Side-chain replacements in a nanobody against a bacterial monooxygenase

The target is an antibiotic biosynthesis monooxygenase from Rhodobacterales.

Target sequence: MYVVTVSLTAVAGRAAELRAVLAENAARSVADEPGCRRFDVCETEGAPGRFFLYELYDDRAAFDSHLATPHYAVFRDRSAALVQDKEVQTHVLDPR

Starting nanobody, numbered sequentially: QVKLEESGGGLVQAGGSLRLSCAASGRTDSIIWMGWFRQTPGKERELVAAIVMSSGATHYADSVKGRFTISRDNAKSTVYLQMNSLKPEDTAVYYCAADGFGSRREYWGPGTQVTVSS

Folding the sequences together gives this model.
Amino acid sequence: MYVVTVSLTAVAGRAAELRAVLAENAARSVADEPGCRRFDVCETEGAPGRFFLYELYDDRAAFDSHLATPHYAVFRDRSAALVQDKEVQTHVLDPR
Amino acid sequence: QVKLEESGGGLVQAGGSLRLSCAASGRTDSIIWMGWFRQTPGKERELVAAIVMSSGATHYADSVKGRFTISRDNAKSTVYLQMNSLKPEDTAVYYCAADGFGSRREYWGPGTQVTVSS
Repeated sequence: MYVVTVSLTAVAGRAAELRAVLAENAARSVADEPGCRRFDVCETEGAPGRFFLYELYDDRAAFDSHLATPHYAVFRDRSAALVQDKEVQTHVLDPR
Repeated sequence: QVKLEESGGGLVQAGGSLRLSCAASGRTDSIIWMGWFRQTPGKERELVAAIVMSSGATHYADSVKGRFTISRDNAKSTVYLQMNSLKPEDTAVYYCAADGFGSRREYWGPGTQVTVSS
């Protein structure tokens, strides 16, 4: 399986807006993408406005399909003014 | 890091065409998504068009569908926005944006002005 982690920092005063946009993208991803197994939105304890996303996909092609969805485009459109910092990392899940 | 630079903006009459270019330099192999946004004074940026770098899948805002085409040249690390049938409401600063692996920020170009006169 393919894991994507995202760290985001909201623009000052806009954390609630970013949270709403992240929550909608997460909900659409799990509901509408067969290849999206999990999409967690976490708020960092003790750091208001900092978010951590854990995204689980069947494979890299499923992640590429996620980037092509209408709800990803809506997320990018609505978040453009809300995000101060963003870091995207990818991982291969250890099958153990 | 990644640096983005737009070109191709200018003044054009309604019904005319322009082609915007966005050249990426630096860690361009980490780029997964590129898009064009535009901004008019007093409004927030809005997404115009986007492309997934691996698959070539595209997205367009409803206001530009059928008139604008995004394309890529992966060998040059460049994306293009062909803008046809331009309207005065297309007047804006156009920004190139990219997402990439290991990025500390969303990457944005400095913007290029497009002005469509009636």

All structures and effects on binding here are computed predictions, not measurements.

1. What do G100A and E106L do in the binder's CDR3? Prediction: The variant is far inferior by the score, so the starting design remains the template. Binder E106 forms salt bridges with target R76 and K86, whereas leucine rests against target Q84, and the binder shifts position. A100 makes little contact. Lost charge pairing or a stiffer loop could be responsible.

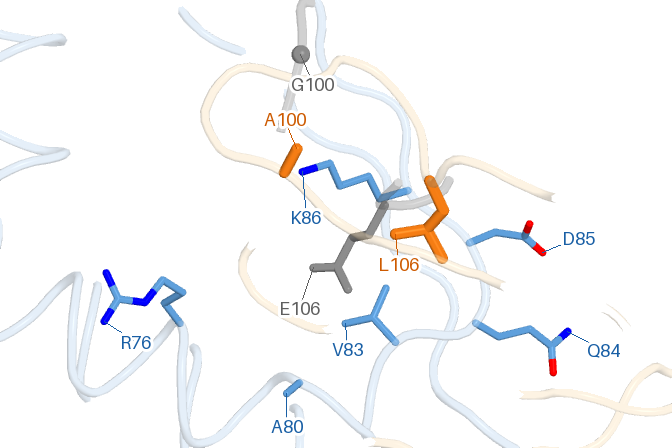
E106L and G100A near target R76, Q84 and K86, with old side chains gray, new ones orange and target residues blue. Throughout, dashed lines are the polar contacts of just the one model drawn; a bond that most other predictions lack is treated as absent in the text.

2. How do V52Y and S54A in CDR2 fare with R105Y in CDR3? Prediction: They are computed to be strongly unfavorable. In the template, V52 lies against target L67 and A68, S54 hydrogen-bonds to target D64, and R105 pairs with the backbone of target K86. The variant cannot be placed reliably, leaving its contacts unknown.

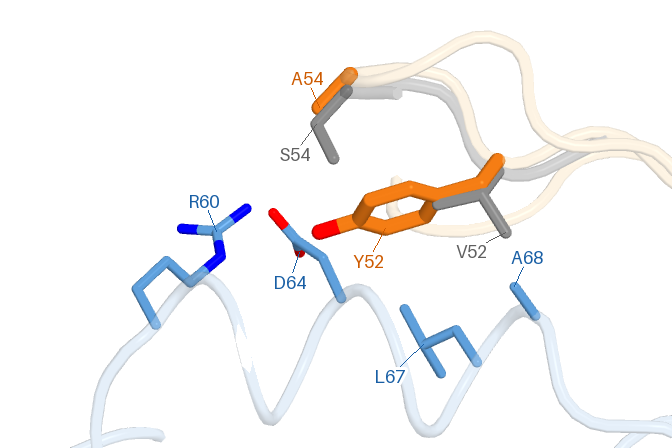
V52Y and S54A overlaid on the template's pose, beside target D64, L67 and A68.

3. Does S103Q in CDR3 make a difference? Prediction: The score is essentially unchanged, and serine stays. Either side chain only grazes target strand residues K86, E87 and V88, so the longer amide appears to add nothing.

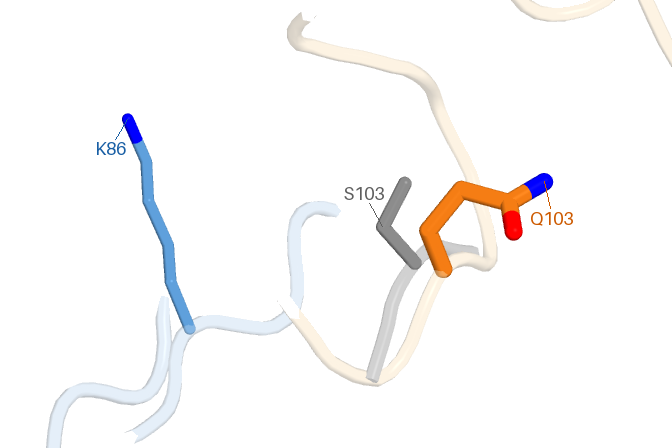
S103Q beside target K86.

4. What follows from F101M and G102I in CDR3? Prediction: This pair is far inferior by the score. Binder F101 nestles among target R60, F63, V88 and T90, of which methionine retains only T90. Isoleucine loses glycine's backbone hydrogen bond to target V88. Either loss may contribute.

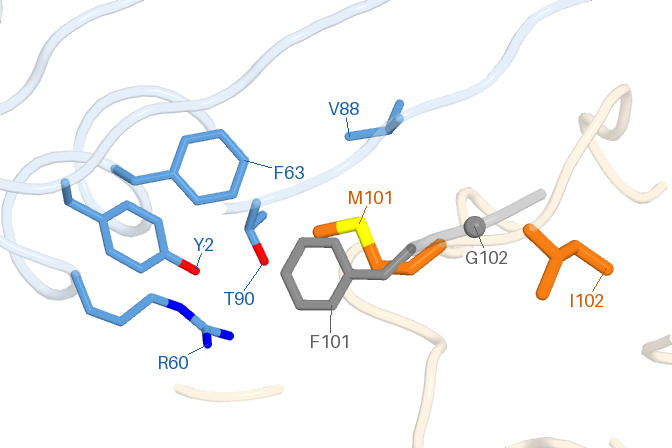
F101M and G102I among target R60, F63, V88 and T90.

5. What if H59I in CDR2 accompanies S103R in CDR3? Prediction: The combination is computed to be unfavorable. Binder residue 59 moves from target A73 to A68, T69 and P70, while R103 gains a salt bridge to target E87. Losses elsewhere may outweigh these gains, including the backbone bond between binder R105 and target K86.

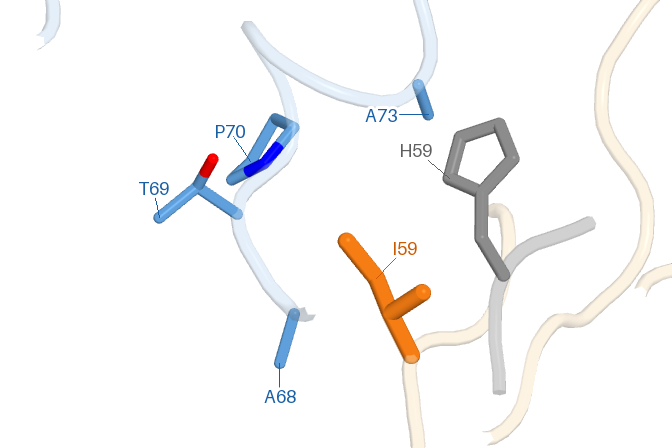
H59I with target A68, T69, P70 and A73.

6. How does F101Y fare alone? Prediction: Tyrosine is inferior by the score. It keeps contact with target V88 and T90 but leaves R60 and F63, and binder R104 loses its backbone bond to target K86. The added hydroxyl may fit poorly in this partly nonpolar site.

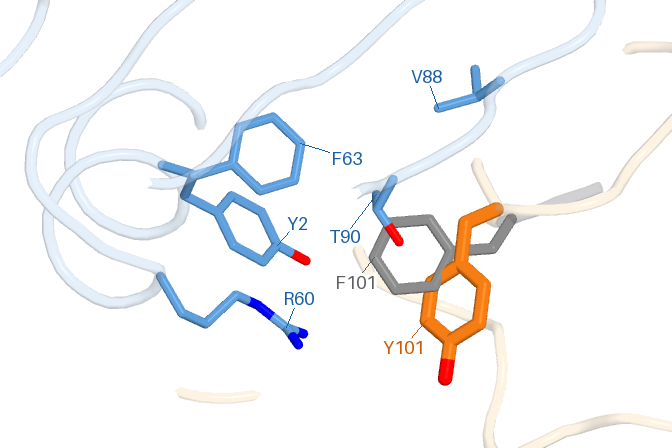
F101Y among target R60, F63, V88 and T90.

7. What does A97L do at the base of CDR3? Prediction: It is computed to be favorable, and this variant becomes the template. Like alanine, leucine only brushes target R76. Binder D99 loses its hydrogen bond to target Y72, and binder E106 its contact with target V83, so the contacts do not explain the gain.

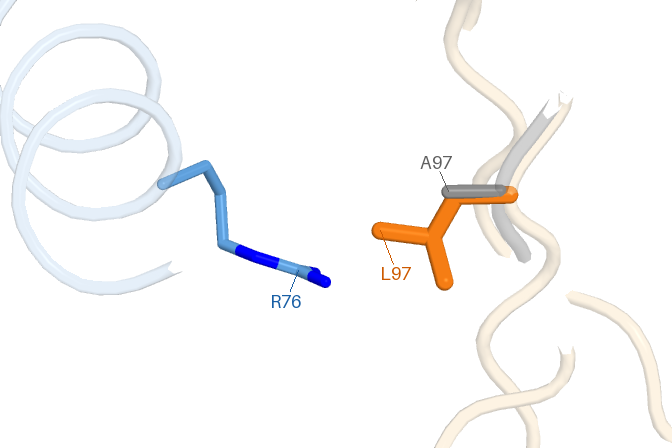
A97L beside target R76.

8. What comes of I32Y in CDR1 with E106D in CDR3? Prediction: The variant is superior by the score, and both replacements enter the template. Y32 keeps isoleucine's contacts with target F63 and L67 and also reaches V88. The shorter D106 stops packing against target K86 but preserves the salt bridges to R76 and K86. Broader hydrophobic coverage by the ring is plausible as a cause, though neither replacement is tested alone.

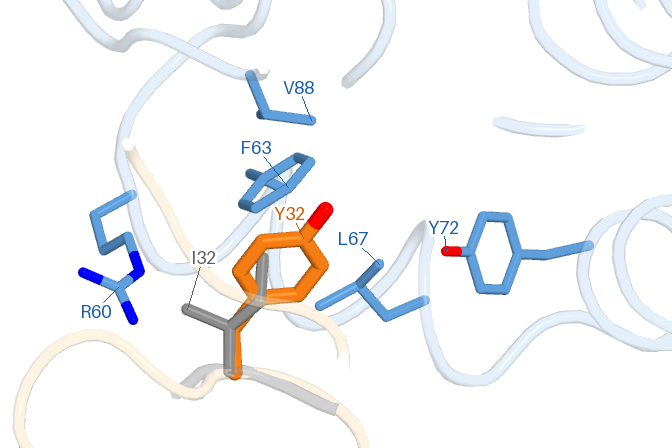
I32Y near target F63, L67 and V88.

9. How does the binder respond to H59R in CDR2 plus D99H and R104Q in CDR3? Prediction: The set is computed to be strongly unfavorable. No dependable pose emerges. In the template, H59 touches target A73, D99 pairs with target R76 and K86, and R104 bonds to the K86 backbone. Removing an acid that faces positive charges is one possible cause.

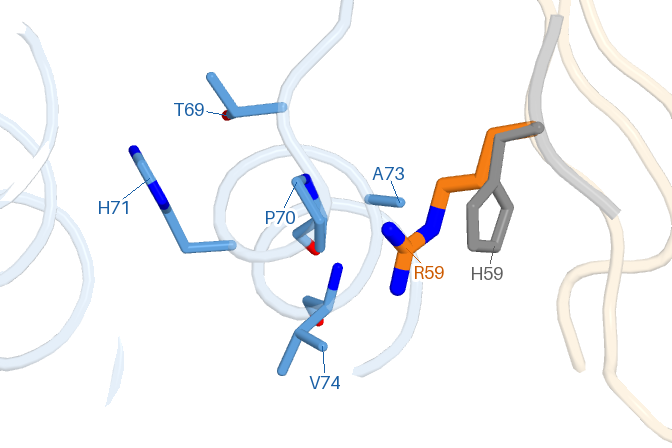
H59R superimposed on the template's pose, near target P70, H71 and A73.

10. What about R104K, R105Y and D106L along CDR3? Prediction: The variant is about level by the score and is not kept. Binder positions 104 and 105 lose their backbone bonds to target K86, and L106 trades salt bridges for packing against target V83 and K86. That nonpolar contact may offset the polar losses.

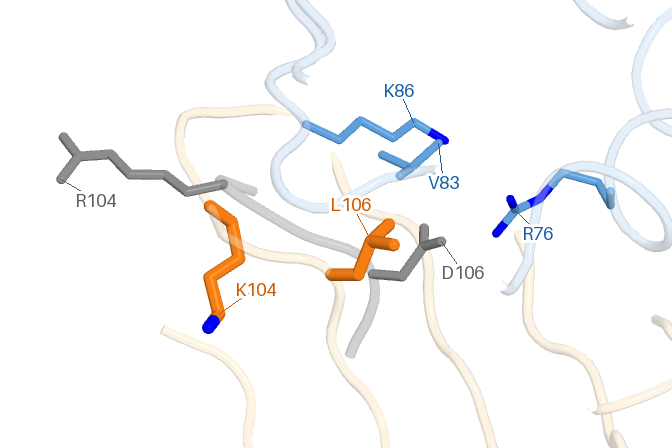
D106L and R104K with target R76, V83 and K86.

11. Does S54H in CDR2 matter? Prediction: It is computed to be roughly neutral, so the template stands. Histidine preserves serine's hydrogen bond to target D64 and also leans against that residue, while binder D99 regains its bond to target Y72. Extra contacts need not improve predicted binding.

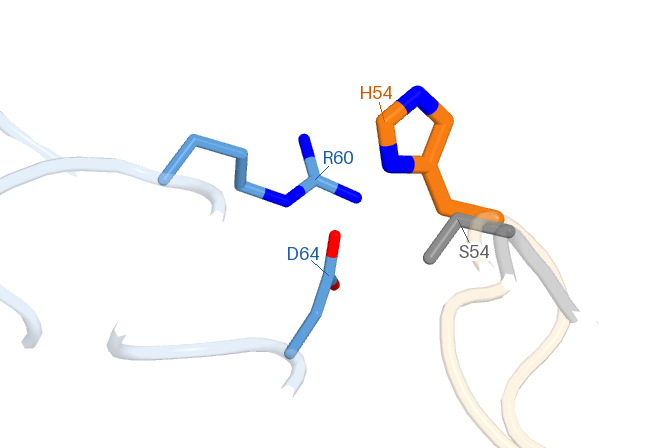
S54H beside target R60 and D64.

12. What happens with Y32I, A57G and F101Y, one in each CDR? Prediction: By the score, the variant is far inferior. I32 no longer reaches target V88, and Y101 leaves target R60, F63 and V88, touching only Q89 and T90. Binder position 57 skims target A68 either way. The result is consistent with variant 6, although the other replacements may add to the cost.

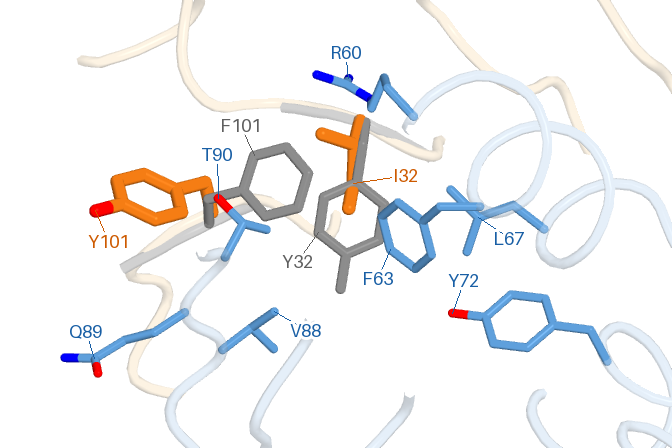
F101Y and Y32I near target F63, L67, V88, Q89 and T90.

13. What is the effect of G100L with D106A in CDR3? Prediction: The score hardly moves, and neither is adopted. Binder position 100 still only grazes target V88, while A106 gives up the salt bridges to target R76 and K86. This acid seems dispensable here, perhaps because binder D99 pairs with the same residues.

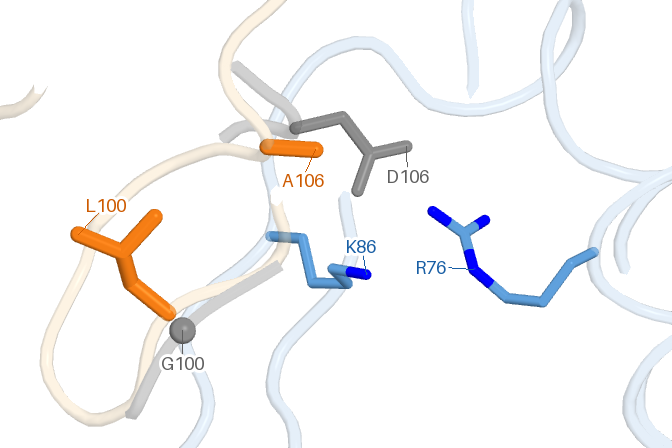
D106A and G100L with target R76 and K86.

14. What does the reversal L97A do? Prediction: It is computed to be about neutral, and the template keeps leucine. Contact with target R76 stays marginal, and binder D99 recovers its hydrogen bond to target Y72. Leucine's earlier advantage is therefore uncertain and may depend on the surrounding sequence.

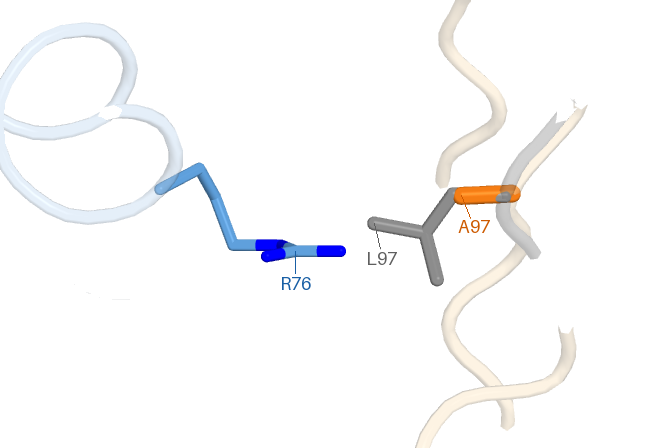
L97A beside target R76.

15. How does V52L in CDR2 combine with F101L and S103W in CDR3? Prediction: The variant is comparable by the score, leaving the template unchanged. L52 covers target L67 and A68 as valine does, and W103 stays peripheral. L101 holds target V88 and T90 but releases R60 and F63, and binder Y32 loses target V88. A ring at 101 thus appears optional in this combination, though the contacts show no clear compensation.

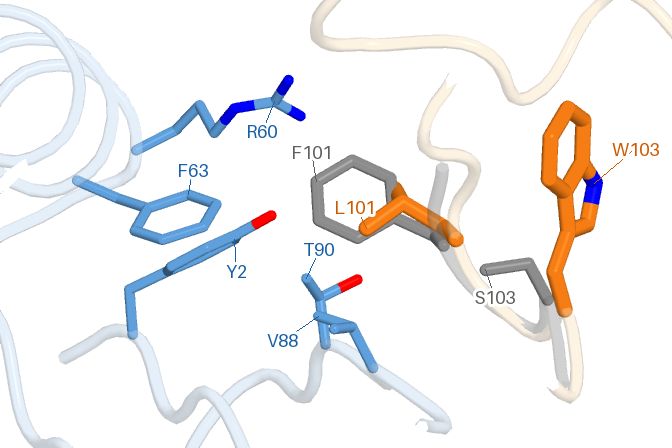
F101L and S103W with target R60, F63, V88 and T90.

16. What results from Y32W and W33Q in CDR1 with G102M in CDR3? Prediction: Together they are computed to be strongly unfavorable. W32 extends to target T90, and M102 keeps the backbone bond to target V88 while touching Q89. However, Q33 exchanges tryptophan's packing against target Y72 and R76 for a hydrogen bond to the L67 backbone, and binder F101 loses target R60, F63 and V88. The missing ring at 33 or crowding of F101 could explain the decline.

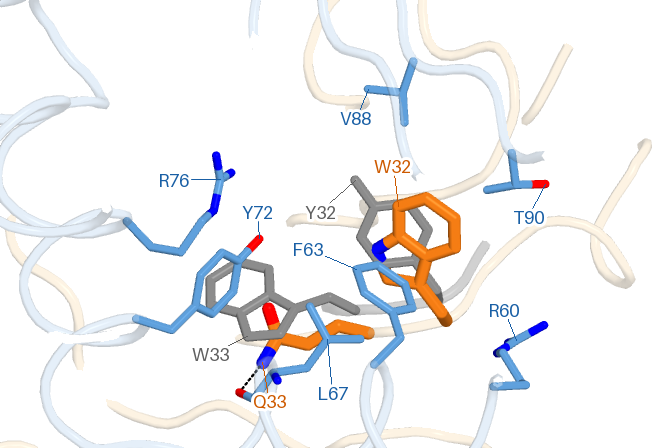
Y32W and W33Q near target F63, L67, Y72, R76 and T90.

17. What do S55N in CDR2 and D99E and R104K in CDR3 change? Prediction: The variant is superior by the score and becomes the template. E99 retains the salt bridges to target R76 and K86, packs along R76 and hydrogen-bonds to Y72. N55 comes just within reach of target D64, and K104 keeps arginine's backbone bond to target K86. Glutamate's extra length may help, but its effect is not isolated.

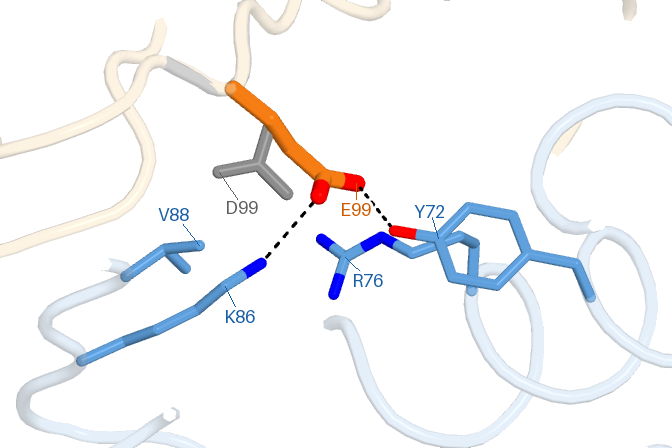
D99E among target Y72, R76, K86 and V88.

The best design carries I32Y, S55N, A97L, D99E, R104K and E106D. It is far superior to the start by the score, and its interface is predicted with confidence.

Final sequence: QVKLEESGGGLVQAGGSLRLSCAASGRTDSIYWMGWFRQTPGKERELVAAIVMSNGATHYADSVKGRFTISRDNAKSTVYLQMNSLKPEDTAVYYCLAEGFGSKRDYWGPGTQVTVSS

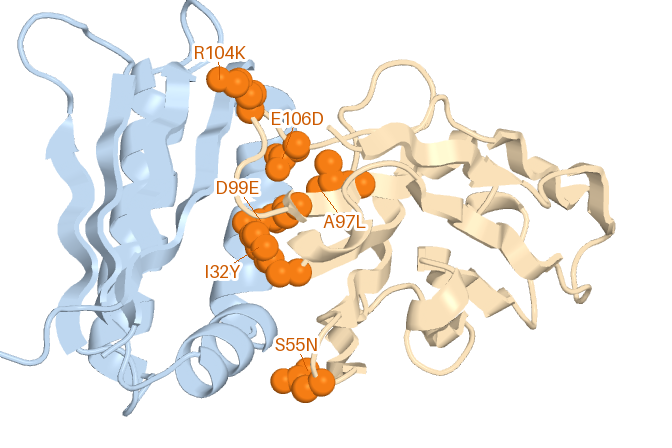
The final complex, with the target pale blue, the binder pale orange and side chains that differ from the start as orange spheres.

What does this target want from a binder? The predictions favor aromatic side chains at binder positions 32 and 101, tyrosine and phenylalanine respectively, over the hydrophobic patch around target F63 and V88, with binder W33 against target Y72 and R76. They favor acids facing target R76 and K86: glutamate at 99 and, more negotiably, aspartate at 106. Binder G102, K104 and R105 join the target strand through backbone hydrogen bonds to V88 and K86.

In CDR2, the favored design has an aliphatic residue at 52 and a hydrogen-bond donor at 54 for target D64. Binder framework residues F37, L47 and W108 cover the target helix from A73 to A80, and E44 pairs with target R14, though no variant tests them.

The predictions disfavor tyrosine at 101. On evidence from combined replacements only, they also caution against bulky residues at 102, tyrosine at 52, and removing W33 or the acid at 99.